Nanobody recognition of an Activator of Hsp90 ATPase homologue domain

A tryptophan, flanked by a leucine in a helix, is the most distinctive residue of this site on the Activator of Hsp90 ATPase homologue 1/2-like C-terminal domain-containing protein from Paenibacillaceae. The site also takes in a second helical stretch, two strand glutamines and a loop near the C terminus. The binder was a 113-residue nanobody. All structures and effects on binding described here came from a prediction model, not from laboratory tests.

Target sequence: MSDVGIKREIFIEAKPSTIFSYFTDAAKLCLWLGQQAKLEPAESGRIEIDMNGHDIVLGTFKTIDPYERIVFTWGWKGSDVHPPGSSIVDIALKPDAGGTWLHLQHSSVPESERECHEDGWNRNLPQLRDVLTNDGTIGQGA

Starting nanobody: DVQLQASGGGSVQAGGSLRLSCVASQNTSDFFAAGWYRQVPGSQRERVALIGRLAAVYAGSVEGRFTISRDNAKNSIYLQMNNLKPEDSAVYYCRAFRRGSYWGQGTQVTVSS

The two are predicted to dock like this:
Amino acid sequence: MSDVGIKREIFIEAKPSTIFSYFTDAAKLCLWLGQQAKLEPAESGRIEIDMNGHDIVLGTFKTIDPYERIVFTWGWKGSDVHPPGSSIVDIALKPDAGGTWLHLQHSSVPESERECHEDGWNRNLPQLRDVLTNDGTIGQGA
Amino acid sequence: DVQLQASGGGSVQAGGSLRLSCVASQNTSDFFAAGWYRQVPGSQRERVALIGRLAAVYAGSVEGRFTISRDNAKNSIYLQMNNLKPEDSAVYYCRAFRRGSYWGQGTQVTVSS
Repeated sequence: MSDVGIKREIFIEAKPSTIFSYFTDAAKLCLWLGQQAKLEPAESGRIEIDMNGHDIVLGTFKTIDPYERIVFTWGWKGSDVHPPGSSIVDIALKPDAGGTWLHLQHSSVPESERECHEDGWNRNLPQLRDVLTNDGTIGQGA
Repeated sequence: DVQLQASGGGSVQAGGSLRLSCVASQNTSDFFAAGWYRQVPGSQRERVALIGRLAAVYAGSVEGRFTISRDNAKNSIYLQMNNLKPEDSAVYYCRAFRRGSYWGQGTQVTVSS
């Protein structure tokens, strides 16, 4: 359970503050992850993400360091295998020339669900990049 | 590949309304997001509105006046533009996101004072 977990890195042509807002604003989050969300972006604040009308993520924010780091817990409503709060998503934002490196670590994911969550992040992180990138211009929030 | 056809542009007096339509060749239910962008000659394309599966976001300059919507039954993305201003004059482009993104042709909107 205390393994390294799932790790991903992606470069996004946007400012850290813009990317940060896509994790802390419910409407912006749902441009790339899920369909509806309720977010209380403060320490111990709640997270609820309706992924598809059936699968509901429940968790809490653990760390909110504007515009550098976001840590929150993850789990599935009603799941015995991966219950709410049982895994941890850690996002680090590191500015670099022309954009930001996003580092993601999702730890304590049950072995039976690892591949599914790897596939999910492999799909969702490029979606975040794509909605934040246009013809090489502004990465401001909408 | 996704083909997008934008329409509904035209000329209108300030304060008027227009509705842009963007029809996709593929089921719009497969898009995780879609949006409208606009461009004036000599400037870069700017984001006007984006819609995910349900939630939408808007540029500050159009918030309260424009509404983006999608109708998956008609494979269409719409932009309702109310209380139009001369500074809204631009070529408007729709964009869809699936695996990568795809652009429609532009449709001209001209707002006279």

Residues are numbered sequentially along each chain, not by an antibody scheme. At the start, the nanobody's CDR2 lay across target Ala27, Lys28, Leu31, Gln35 and Gln36, while CDR1 and CDR3 met target Gln127, Asp130, Val131 and Thr133. Each mutant was made from and compared with the current lead, initially the starting design.

The first mutant combined F32S in CDR1 with F97Y and G100H in CDR3, and it underperformed badly in silico. Binder Phe32 had rested against target Gln127 and Val131, Phe97 against Asp130 and Val131, and Gly100 had grazed Asp130. The mutant could not be placed reliably. Serine offers little of a ring's nonpolar surface, a plausible cost beside a valine.

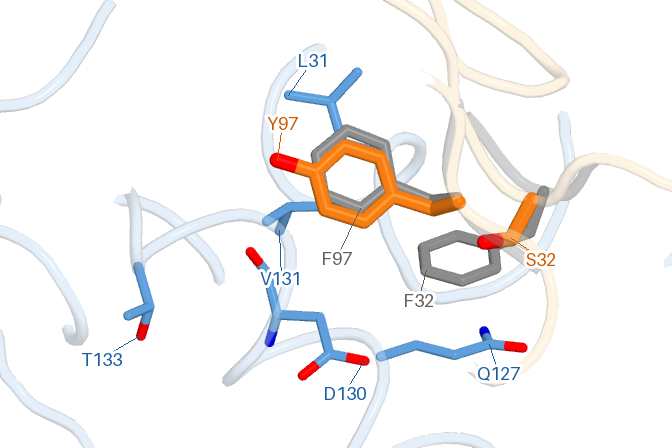
F32S and F97Y are overlaid on the earlier pose near target Gln127, Asp130 and Val131, with old side chains gray, new ones orange and target residues blue. These views use one predicted model apiece and draw its polar contacts as dashes; the discussion ignores those that don't recur across predictions.

For F32Q, A55Y and R95S, the predicted effect was strongly negative. Besides removing the CDR1 ring, these edits put a large side chain where CDR2 Ala55 had met target Ala27, and removed the CDR3 arginine that hydrogen-bonded to the backbone of target Thr133. No dependable complex emerged, and any of the changes could have contributed.

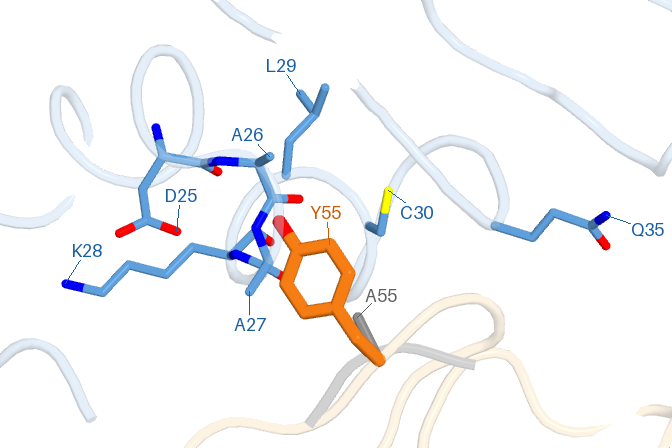
A55Y is overlaid on the earlier pose near target Ala27, Lys28 and Cys30.

The CDR2 mutant carrying G52E and A55V was expected to be a much weaker binder. Binder Gly52 had lightly brushed target Cys30 and Leu31, with Ala55 against Ala27. The new binding geometry was uncertain, but glutamate may have forced bulk and charge into a close, largely nonpolar approach.

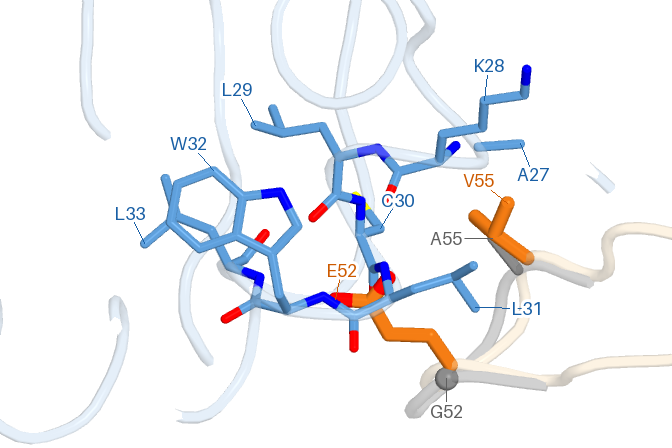
A55V and G52E are overlaid on the earlier pose near target Ala27, Cys30 and Leu31.

F32L with L50A also underperformed by a wide margin in silico. Binder Phe32 had covered target Gln127 and Val131, and Leu50 in CDR2 had leaned on Leu31. Both replacements were nonpolar but smaller, and the model found no convincing placement, suggesting that hydrophobic character alone was not enough.

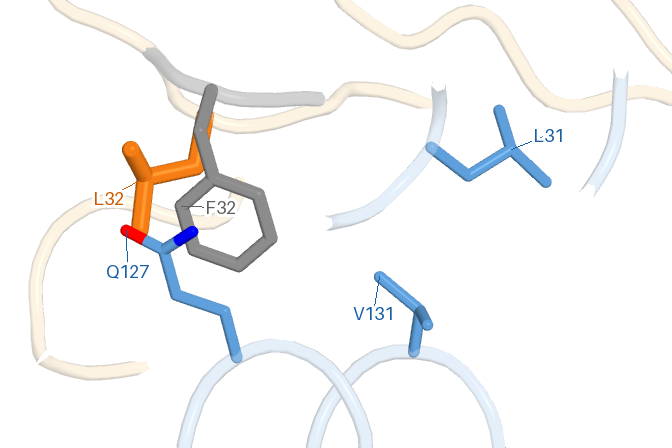
F32L is overlaid on the earlier pose near target Leu31, Gln127 and Val131.

Together, F32R, G52F and R95L had a large negative predicted effect. They introduced a charge beside target Val131, put a ring where glycine had skimmed Cys30 and Leu31, and removed the side chain that bonded to the Thr133 backbone. With no trustworthy structure, these possible costs could not be separated.

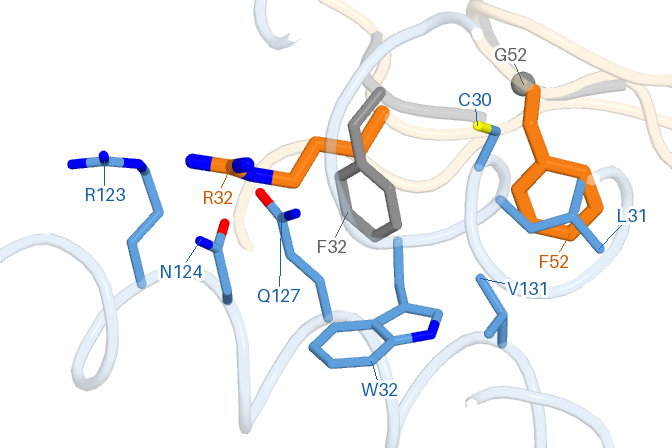
F32R and G52F are overlaid on the earlier pose near target Cys30, Leu31, Gln127 and Val131.

The mutant with F32Y, L54K and V57I outperformed the starting design in silico. Binder Tyr32 kept the ring contacts with target Gln127 and Val131 and added a hydrogen bond to the Gln127 backbone. In CDR2, Lys54 touched target Gln36 but not Gln35, whereas leucine had touched both, and Ile57 retained valine's contacts with Ala27, Lys28 and Leu31. The new hydrogen bond was an attractive explanation, although it was not tested alone. This mutant became the current lead.

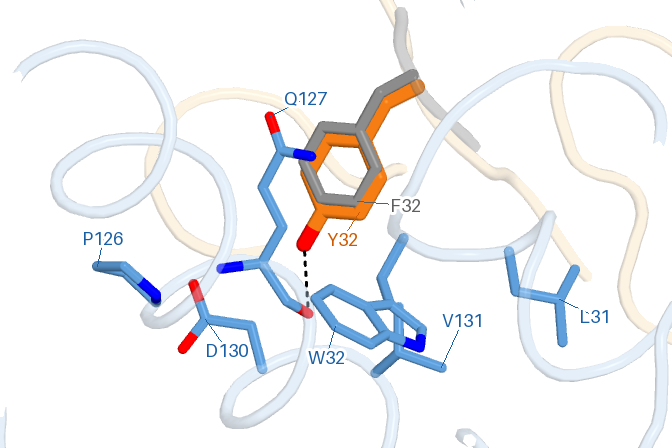
F32Y is shown with target Leu31, Trp32, Gln127 and Val131.

With A33I in CDR1 and S101N in CDR3, the nanobody was expected to be a far weaker binder. Binder Ile33 pressed against target Leu31 and Val131, which alanine had only skirted, while Asn101 lost serine's faint contact with Gly136 and Thr137. The nanobody shifted, breaking the backbone-directed hydrogen bonds from its Tyr32 and Arg95 and parting Tyr32 from target Val131. The branched isoleucine may have acted as a wedge.

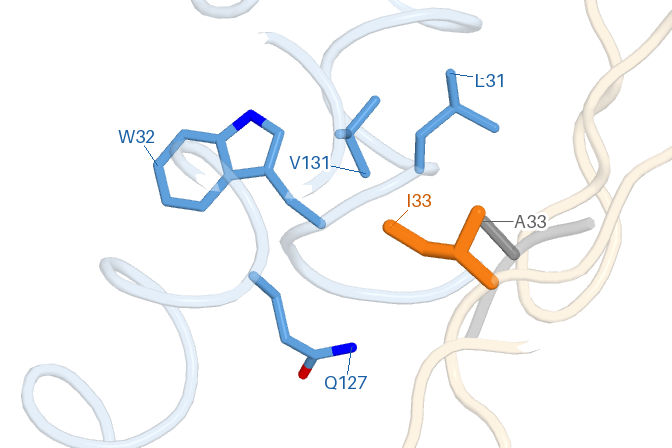
A33I is shown with target Leu31, Trp32, Gln127 and Val131.

For L50N and S101R, the predicted effect was positive. Binder Arg101 reached well beyond the old serine, lying along target Asp130 and Thr133 and forming salt bridges with Asp130 and Asp135. Asn50 still met target Leu31, as leucine had. The salt bridges probably outweighed both the nearby like charge of target Arg129 and the loss of a hydrogen bond from framework Arg47 to target Tyr22. Both edits were carried forward.

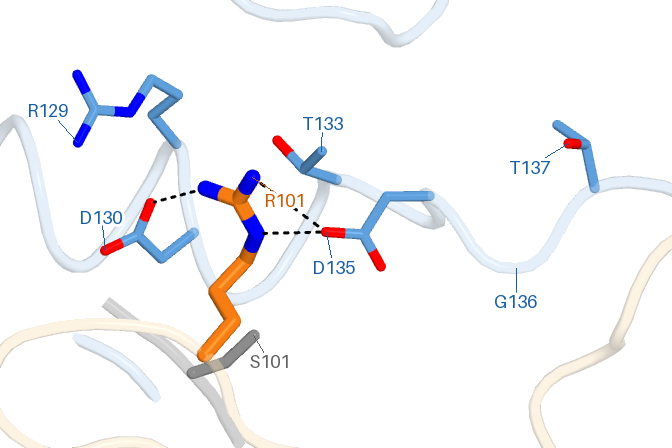
S101R is shown with target Arg129, Asp130, Thr133 and Asp135.

A55V paired with R99D outperformed the current lead in silico. Binder Val55 kept alanine's contact with target Ala27 and extended to Cys30, a modest gain in nonpolar surface. Binder Tyr32 also came to touch target Leu31 and Trp32. Neither arginine nor aspartate at CDR3 position 99 had a lasting partner, so contacts did not explain any contribution from that edit. The pair entered the current lead, suggesting that the earlier result with A55V owed more to G52E or to the different background.

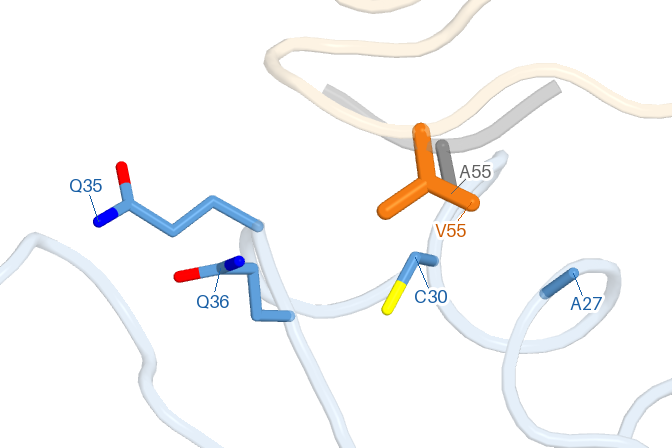
A55V is shown with target Ala27, Cys30, Gln35 and Gln36.

The mutant bearing Y32F, V55A and R101S was expected to be a much weaker binder. These reversions removed the hydroxyl available to the target Gln127 backbone, the bulk that reached Cys30 and the charge that paired with Asp130 and Asp135. The complex could no longer be modelled with confidence, which supported those features as a group.

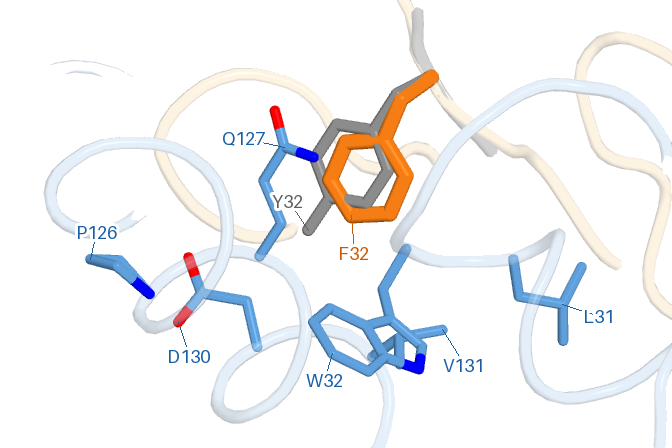
Y32F is overlaid on the earlier pose near target Leu31, Trp32 and Gln127.

G52L, R53S and F97I had a sharply negative predicted effect. In CDR2, Gly52 had lain near target Cys30 and Leu31, and Arg53 against Gln35, while Phe97 had covered Asp130 and Val131. No reliable arrangement was found. As with glutamate and phenylalanine, crowding at position 52 was a possible cause, though the other edits also gave up contact surface.

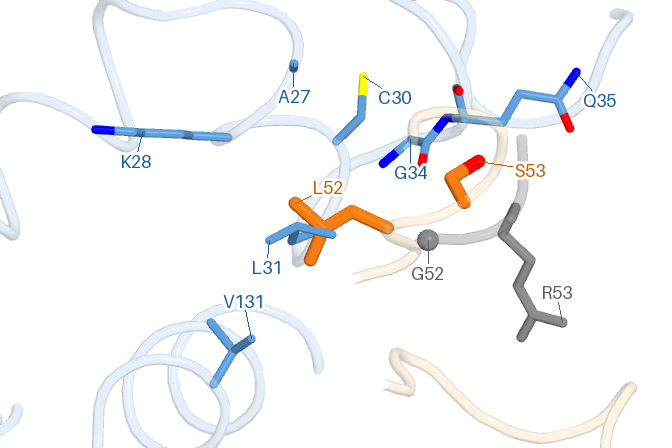
G52L and R53S are overlaid on the earlier pose near target Cys30, Leu31 and Gln35.

The combination of A33R, R53S and A56V fell far short of the current lead in silico. Binder Ala33 had just reached target Leu31, and CDR2 Ala56 had just reached Ala27, while Arg53 lay against Gln35. The mutant's placement was doubtful. Enlarging the alanines may have demanded space that was unavailable, as isoleucine at position 33 had suggested.

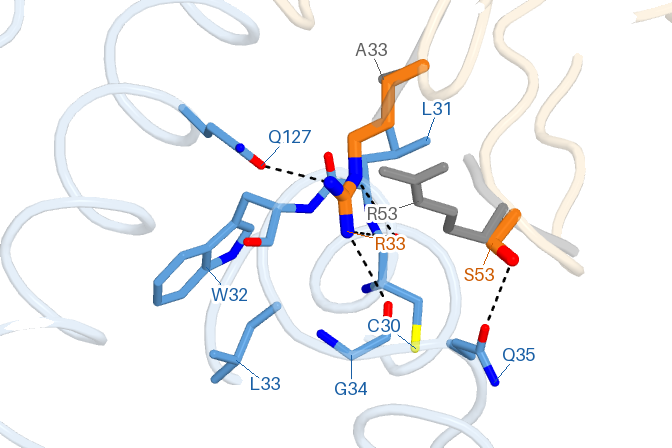
A33R and R53S are shown with target Leu31, Trp32 and Gln35.

For Y32D, I51F and D99M, the predicted effect was heavily negative. Binder Tyr32 had engaged target Leu31, Trp32 and Gln127, whereas CDR2 Ile51 only grazed Leu31 and Asp99 had no regular partner. The model gave no credible complex. A short, charged aspartate was probably a poor substitute for a ring among nonpolar neighbours.

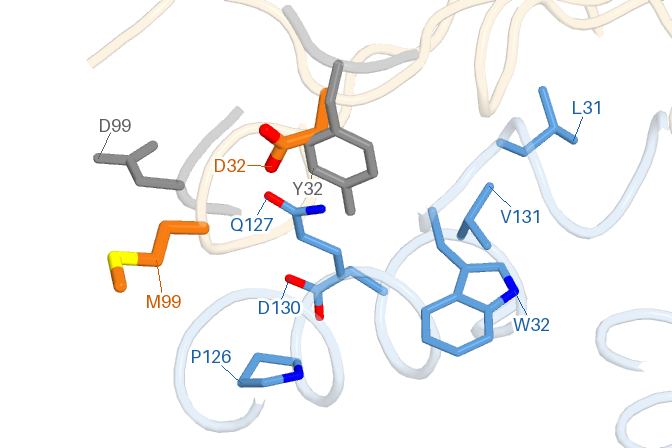
Y32D and D99M are overlaid on the earlier pose near target Leu31, Trp32 and Gln127.

The mutant with K54Y, D99K and R101Q underperformed severely in silico. Binder Tyr54 met target Gln35 and Gln36, as lysine did in the current lead, and position 99 stayed unengaged. Neutral Gln101 lost the salt bridges and only brushed target Asp130, Thr133 and Gln140. The nanobody moved, and its Tyr32 lost target Leu31, Trp32 and the bond to Gln127. The arginine may therefore have helped to hold the whole orientation.

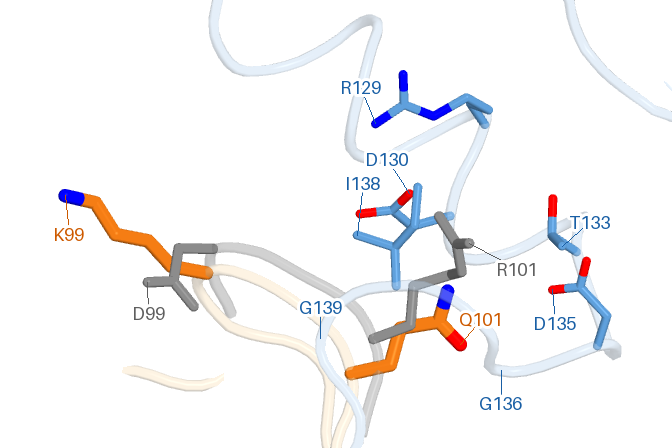
R101Q and D99K are shown with target Arg129, Asp130, Thr133 and Asp135.

I57L with R101F was expected to yield a far weaker binder. Binder Ile57 had fitted against target Ala27 and Leu31, and leucine altered its branching. The mutant's position was unresolved, but the likelier cost was phenylalanine's inability to pair with target Asp130 and Asp135.

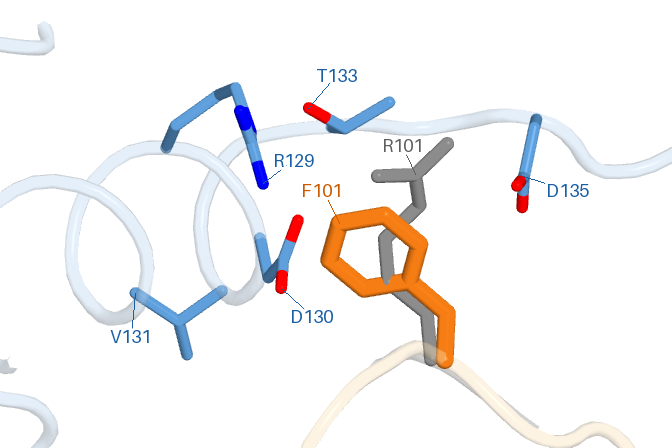
R101F is overlaid on the earlier pose near target Arg129, Asp130 and Asp135.

Y32N, D99L and R101K produced a large negative predicted effect. Binder Asn32 still touched target Gln127 but lost the hydrogen bond and the contacts with Leu31 and Trp32. Leu99, like aspartate, found no stable partner. Lys101 lay against target Asp130 and Asp135 without forming salt bridges, and framework Trp103 lost its hydrogen bond to Asp135. Positive charge alone did not preserve the network in this mutant, perhaps because lysine lacks arginine's broad guanidinium group.

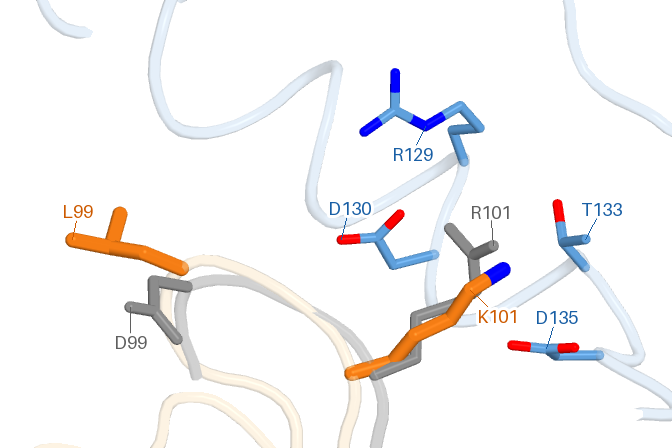
R101K and D99L are shown with target Arg129, Asp130, Thr133 and Asp135.

The best design overall carried F32Y, L50N, L54K, A55V, V57I, R99D and S101R. It greatly outperformed the starting nanobody in silico, and its interface was predicted with confidence.

Final nanobody: DVQLQASGGGSVQAGGSLRLSCVASQNTSDFYAAGWYRQVPGSQRERVANIGRKVAIYAGSVEGRFTISRDNAKNSIYLQMNNLKPEDSAVYYCRAFRDGRYWGQGTQVTVSS

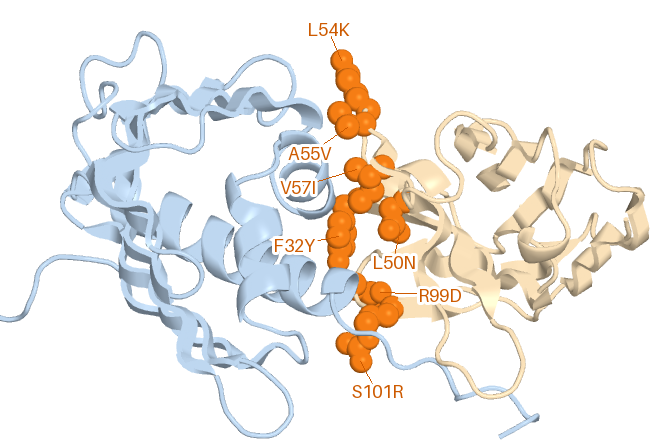
The final complex is shown with the target pale blue, the binder pale orange and side chains that differ from the start as orange spheres.

For this target, the predictions favored tyrosine at binder position 32, with its ring against target Leu31 and Trp32 and a hydrogen bond to the Gln127 backbone. They favored arginine at position 101 to bridge target Asp130 and Asp135, supported by binder Arg95, which bonded to Thr133 and Asp135, and Trp103, which bonded to Asp135. Binder Phe97 covered target Asp130 and Val131. In CDR2, branched nonpolar Val55 and Ile57 suited the patch of target Ala27, Cys30 and Leu31, Asn50 was accommodated beside Leu31, and the long side chains of Arg53 and Lys54 met the strand glutamines.

The predictions disfavored mutants that enlarged binder Ala33 or Gly52, removed the ring at position 32, or replaced Arg53, Arg95, Phe97 or Arg101. Because every edit came with others, these preferences remain inferences from combinations.